# Mutating a minibinder against a Bacteroidota four helix bundle protein

The target is a four helix bundle protein from Bacteroidota, or possibly one domain of it: MEKIEFIKQFKNRTKKLSVDIILMYNTLKKTEATKVIGYQIIKSATSTAANYRASCISRSKKEFYSKISITVEEADETVFWLEILRDSELASRKIIDPLLKEAEEIVKVVSKARKNTSFD

The starting design is a 90-residue minibinder: GLEDLTDEELWDRFFRLNERLRDLAAAEIAAGGSEETMEDALDLGWYFISYPPDEIAEVIEQFKSEYPKLAETAEQMRQAMKEINKKRAQ

Predicted complex (target, then binder):
């Protein structure tokens, strides 16, 4: 039973993170700073999800490595923007900390996949 | 056996099997199979790259009764990844 949830876990996690970030952004006071950060983080989070899905249909190690590398970069950027929101206090730690923990886990997983398909 | 294949041959085999897995899942959806179950199956290749293959073996077993060809393909992918990991550890 729990193992079926294991298989769904990552596909749903990247999508869910994107949705949760959009919902978090909707709770922020809208200033020039939060608008700029919001644009960037929503873009990087949704790109993480989209490039993960693209990696799932790769036909070669090279293609997979290319797609997963983009996924890693976008996931890491999402971590960065969450840290900026937390450290600037533009969003409460209660809201940010769960999102940051999830984004960091996603980075760890996709980084392992990239490493496992590296050419050296 | 798999142990006779080079790293490149093992990866080629893995991705050909992943393509077959996708084709089998698409056929099952077209035949009225569970979309949720088939989406899980489509992610197996990615999970074998990212997670220990032995952690996923139990899930493959859950497919055997209803989707035996898909489960067989996924098991072949798991074994290819185990051999890739074994060679990398040497």
């Amino acid at each position: 039973m729990e193992k079926i949830e294991f298989i769904k876990q990552f596909k749903n996690r990247t999508k869910k993170l994107s949705v949760d970030i959009i919902l978090m952004y909707n709770t922020l006071k809208k200033t020039e700073a939060t608008k700029v950060i919001g644009y960037q983080i929503i873009k990087s989070a949704t790109s993480t999800a989209a490039n993960y899905r693209a990696s799932c249909i790769s036909r070669s190690k090279k293609e997979f490595y290319s797609k997963i590398s983009i996924t890693v970069e976008e996931a890491d950027e999402t971590v960065f923007w969450l840290e900026i929101l937390r450290d600037s206090e533009l969003a409460s730690r209660k809201i940010i900390d769960p999102l940051l923990k999830e984004a960091e886990e996603i980075v760890k997983v996709v980084s392992k996949a990239r490493k496992n398909t590296s050419f050296d | 056996g798999l142990e006779d294949l080079t790293d490149e041959e093992l990866w080629d085999r893995f991705f050909r099997l992943n393509e077959r897995l996708r084709d089998l899942a698409a056929a099952e959806i077209a035949a009225g199979g569970s979309e949720e179950t088939m989406e899980d199956a489509l992610d197996l290749g990615w999970y074998f790259i990212s997670y220990p293959p032995d952690e996923i073996a139990e899930v493959i077993e859950q497919f055997k009764s209803e989707y035996p060809k898909l489960a067989e393909t996924a098991e072949q992918m798991r074994q290819a990844m185990k051999e890739i990991n074994k060679k990398r550890a040497q």

The site is mostly helical. Binder helix 1 lies along target residues C56 to F64, a stretch that includes a short loop. Helix 2 reaches target residues near the N terminus (I7, F10), in the middle (Y52, F64) and near the C terminus (V109 to T117). Helix 3 meets target K3 and I4, and helix 4 touches target N116.

All structures and binding effects described here are computed, and none has been measured. Each mutant is compared with the baseline, the best design so far, which at first is the starting design.

1. F15W enlarges a helix 1 ring that rests against target R59, S60, K61 and F64. Introduce F15W and what you get is a decline in predicted binding. The mutant has no reliable modelled pose, so it is only an inference that the larger ring fits this loop less well. The baseline keeps F15.

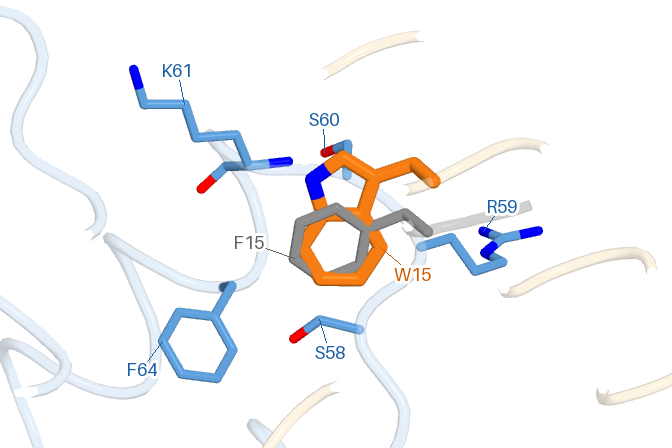
F15W beside target S58 to K61 and F64, with the old side chain gray, the new one orange and target residues blue. These views use one predicted model apiece and draw its polar contacts as dashes; only those that persist from model to model count as bonds in the text.

2. E36D shortens a helix 2 side chain that forms a salt bridge with target K8. Applied to this binder, it yields a design predicted to be about equivalent to the baseline. D36 makes no steady contact with the target, which suggests that the bridge contributes little, as is common for charge pairs exposed to water. E36 stays.

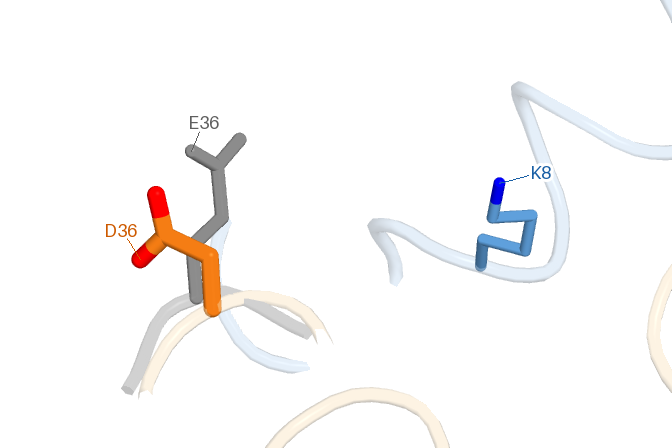
E36D shown with target K8.

3. F15T puts a small, branched residue in place of the ring lying on target R59 to K61 and F64. Predicted affinity after F15T: greatly reduced. The complex cannot be modelled with confidence, but threonine is probably too short to cover the surface that phenylalanine does. The mutation is dropped.

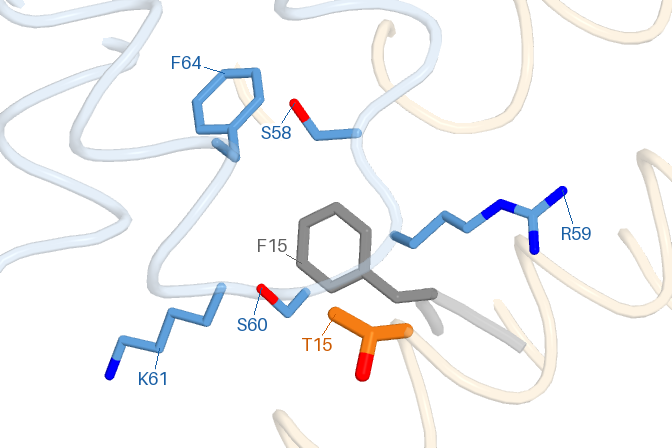
F15T shown with target S58 to K61 and F64.

4. F15N replaces the same ring, set against the target loop and F64, with a small polar amide. Versus the baseline, F15N is predicted to bind far worse, and it is set aside. No dependable pose emerges. A likely cost is the loss of nonpolar packing, which a short amide cannot supply.

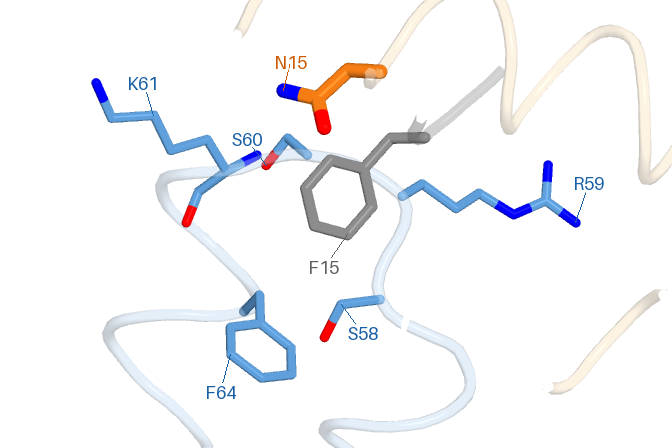
F15N beside target S58 to K61 and F64.

5. E19Y places an aromatic ring on helix 1, where glutamate only grazes target R59. So, the E19Y mutant versus the baseline: they are predicted to bind about the same. Y19 lies against R59 and hydrogen bonds to it, binder F15 gains contact with target S58, and binder E39 gains a backbone hydrogen bond to target K11. However, binder D7 loses its salt bridge with target K61, so gains and losses may cancel. E19 stays.

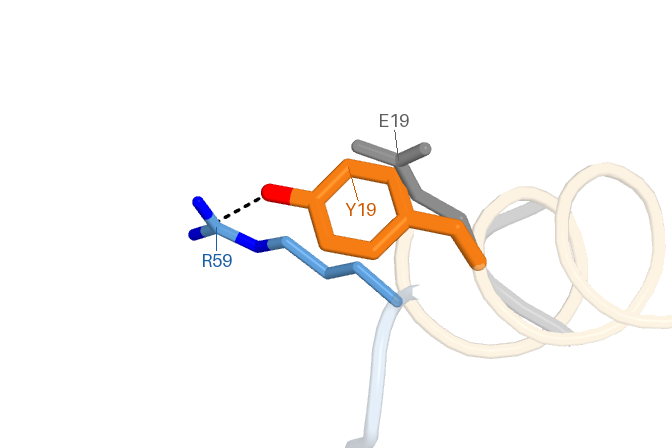
E19Y shown with target R59.

6. Y47D removes a helix 2 tyrosine that presses against target I7 and F10 and hydrogen bonds to the backbone of I7, Q9 and F10. Introduce Y47D and the computed result is weaker binding. D47 touches only I7, and binder W46 loses contact with target V110. New contacts from binder Y51 to target I7 and from binder R88 to the backbone of target S118 apparently cannot make up for trading a ring for a charge on a nonpolar patch. Y47 is retained.

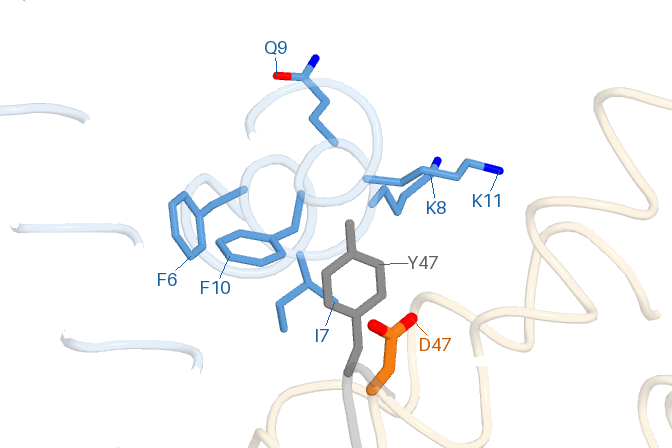
Y47D beside target F6 to K11.

7. I49M alters a helix 2 residue that nestles against target F64, A113 and T117 while its backbone hydrogen bonds to target N116. Applied to this design, I49M yields a looser predicted binder and is not kept. Its pose is uncertain, though flexible methionine may fill this space less neatly than branched isoleucine.

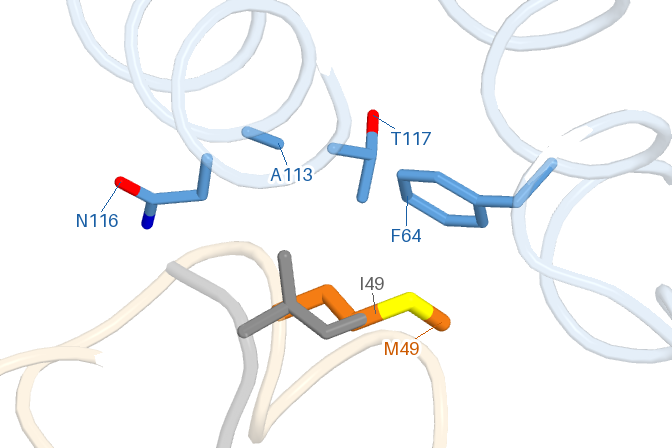
I49M among target F64, A113, N116 and T117.

8. I49S puts a small hydroxyl side chain where isoleucine meets target F64, A113 and T117. Expected affinity after I49S: sharply reduced. There is no trustworthy pose to inspect, but serine presumably gives up most of the hydrophobic contact. I49 stays.

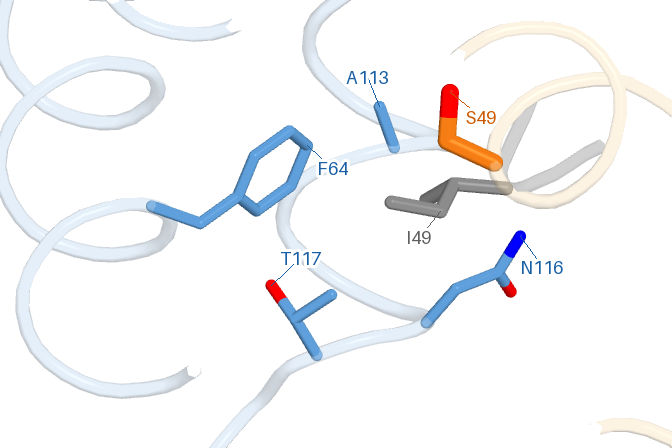
I49S among target F64, A113, N116 and T117.

9. S50W adds a bulky ring to helix 2, where serine makes a backbone hydrogen bond to target K112. Versus the baseline, S50W binds worse in the prediction. The mutant cannot be placed confidently on the target, perhaps because tryptophan is too large for the gap between the helices. The baseline is unchanged.

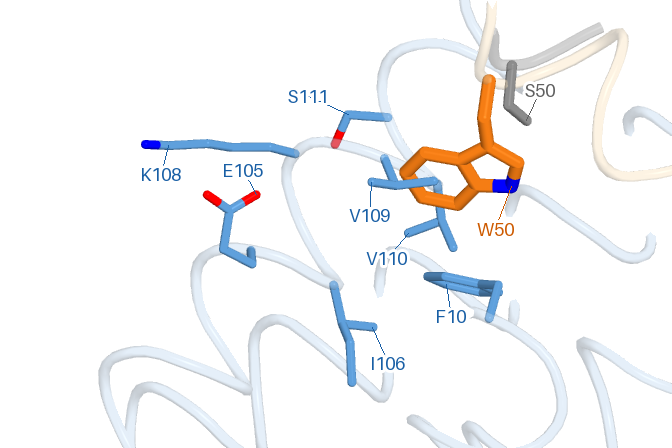
S50W laid onto the earlier design's pose, near target F10, E105, I106 and K108 to S111.

10. F15E brings a negative charge to the position that contacts target R59, S60, K61 and F64. So, the F15E mutant versus the baseline: the mutant is predicted to bind more weakly, and it is dropped. Its placement is unresolved. Attraction to target R59 and K61 might explain why the loss is smaller than with threonine or asparagine, but charge does not seem to replace the ring.

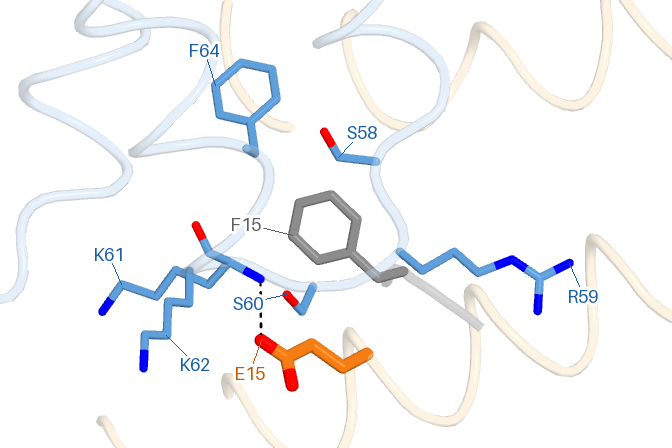
F15E beside target S58 to K62 and F64.

11. W11H shrinks a helix 1 ring that spans target K61, N116 and T117. Introduce W11H and predicted binding declines. No pose is firm enough to show new contacts, but histidine may be too small to bridge these two parts of the target. W11 is kept.

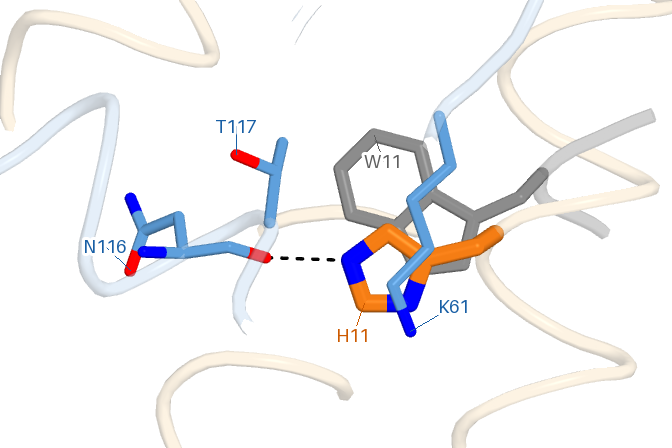
W11H shown with target K61, N116 and T117.

12. W11Q exchanges the ring against target K61, N116 and T117 for a flexible amide. Applied to this design, it yields a far looser binder by prediction and is discarded. The pose is again unreliable. The steeper loss than with histidine suggests that a flat aromatic face matters here.

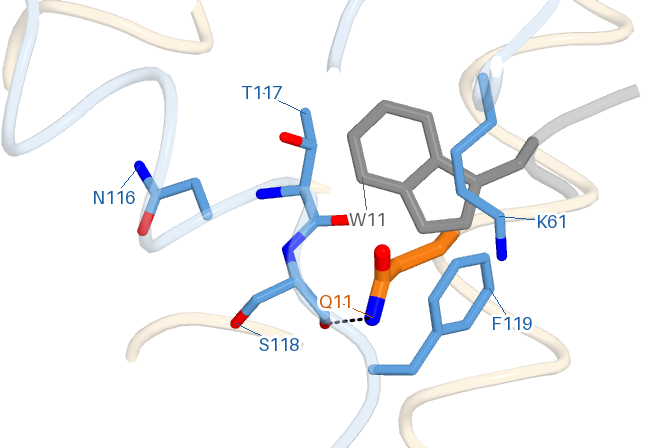
W11Q beside target K61 and N116 to F119.

13. W46M replaces a helix 2 tryptophan that contacts target F10, Y52, S55, C56, F64, I68, V109, V110 and A113, with a hydrogen bond to S55. Predicted affinity after W46M: improved. M46 touches just Y52, C56 and F64, and binder Y47 loses its hydrogen bond to the backbone of target F10. The contacts do not explain the gain, although tryptophan may crowd a pocket that methionine enters without strain. W46M joins the baseline.

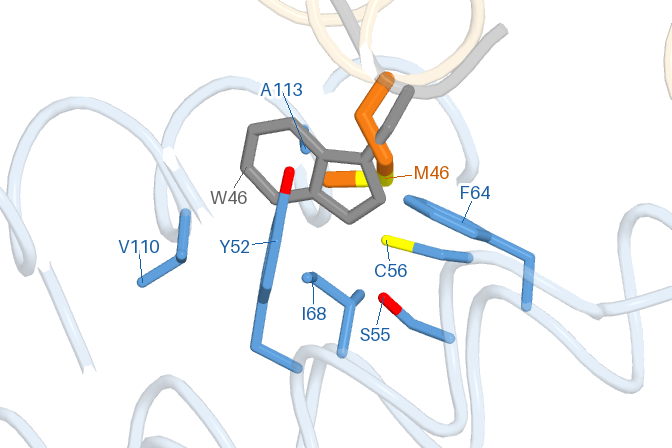
W46M among target Y52, S55, C56, F64, I68, V110 and A113.

14. Q62M changes a helix 3 residue that now only brushes target I4. Versus the baseline, Q62M is expected to bind about equally well. M62 scarcely reaches target K8. Binder M46 trades target F64 for V109, and binder Y47 gains packing on target K8 and a hydrogen bond to its backbone. Binder D43 and Y51 lose contact with target K11 and F6, respectively. Position 62 seems too peripheral to matter much, and Q62 stays.

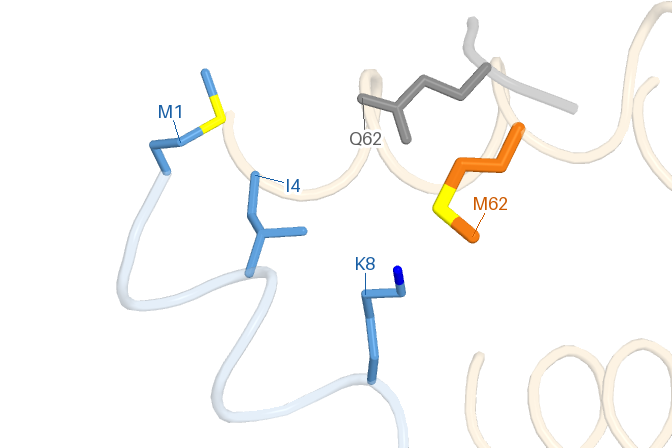
Q62M shown with target M1, I4 and K8.

15. W11S removes the ring that, in this baseline, leans on target K61 and T117. So, the W11S mutant versus the baseline: the mutant is predicted to bind far more weakly. It has no convincing pose, but as with glutamine, the missing aromatic surface is the likely cause. W11 remains.

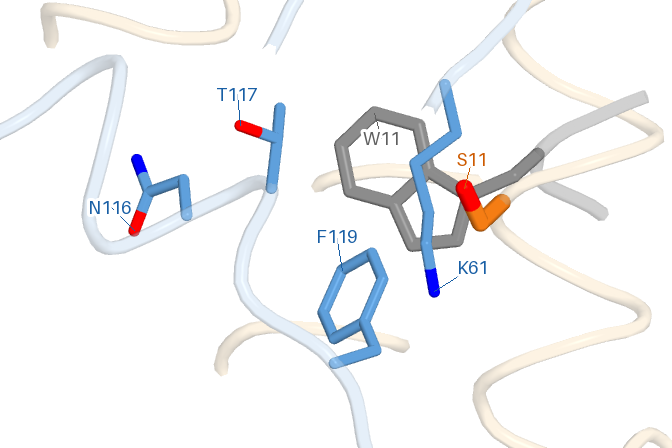
W11S beside target K61, N116, T117 and F119.

16. I49E puts an acid where isoleucine sits against target F64, A113 and T117, with a backbone hydrogen bond to N116. Introduce I49E and what you get is a steep fall in predicted binding. The new contacts cannot be read with confidence, but burying a charge on this largely nonpolar surface is probably costly. I49 is retained.

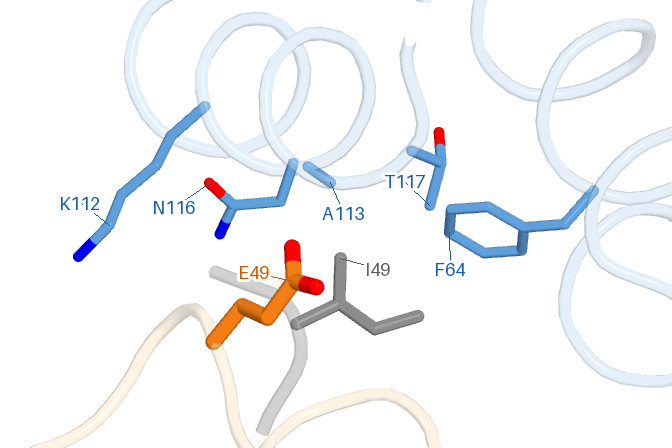
I49E among target F64, K112, A113, N116 and T117.

17. S50L substitutes a medium-sized hydrophobic residue for a serine that now hydrogen bonds to the backbone of target V109. Applied to this design, S50L yields a much tighter predicted binder. L50 fits against target V109, K112 and A113 and makes a backbone hydrogen bond to K112. Leucine plausibly fills space that serine leaves empty and tryptophan overfills, though S50W was tested with W46 still present. The baseline becomes W46M/S50L.

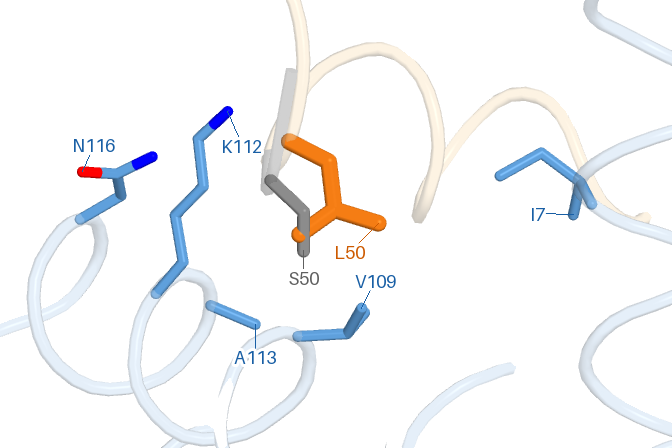
S50L among target I7, V109, K112, A113 and N116.

18. F15W is made on this new baseline, where phenylalanine covers target S58 to K61 and F64. Computed affinity after F15W: reduced. This time the mutant has a readable pose, and W15 touches the same residues, so the contacts do not account for the loss. Phenylalanine may simply match the shape better, and it stays.

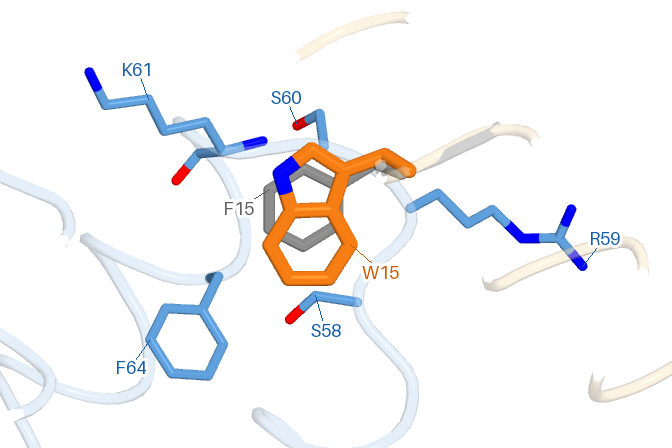
F15W shown with target S58 to K61 and F64.

19. D43T replaces a helix 2 aspartate that makes only glancing contact with target I7 and K8. Versus the baseline, D43T is predicted to bind better. T43 settles against both residues. Binder E19 gains contact with target R59 and binder M46 with target I7, while binder V59 loses target I4. Threonine's methyl group probably suits I7 and the hydrocarbon stem of K8 better than a carboxylate does. D43T is carried forward.

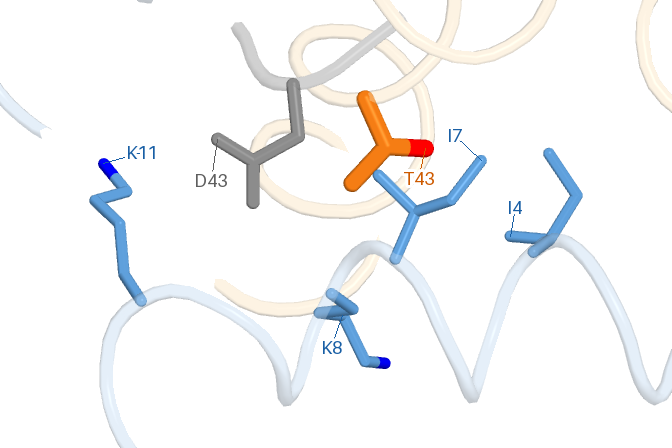
D43T beside target I4, I7, K8 and K11.

The best design overall is D43T/W46M/S50L, predicted to bind far better than the starting design: GLEDLTDEELWDRFFRLNERLRDLAAAEIAAGGSEETMEDALTLGMYFILYPPDEIAEVIEQFKSEYPKLAETAEQMRQAMKEINKKRAQ

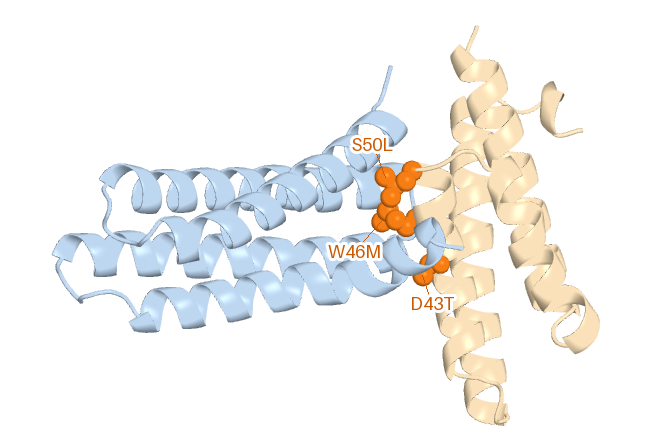
The final complex, with the target pale blue, the binder pale orange and the side chains of D43T/W46M/S50L as orange spheres.

Against this target, the predictions favor aromatic residues on binder helix 1 and well-fitted, mostly nonpolar residues on helix 2. On helix 1, position 11 favors tryptophan, reaching between target K61 and T117. Position 15 favors phenylalanine against the target loop and F64, where larger, smaller and charged replacements all fare worse.

On helix 2, the favored residues are threonine at 43 against target I7 and K8, methionine at 46 against target I7, Y52 and F64, and tyrosine at 47 along the target's N-terminal helix. Isoleucine at 49 suits target F64, A113 and T117, and leucine at 50 suits target I7, K112 and A113. These two also make backbone hydrogen bonds, to target N116 and K112 respectively.

The predictions disfavor tryptophan at binder positions 15, 46 and 50, smaller polar residues at 11, 15 and 49, and acids at 15, 47 and 49. The mutations tried at peripheral positions 19, 36 and 62 make little difference. Overall, predicted binding appears to depend more on how well a central side chain fits than on how many target residues it touches.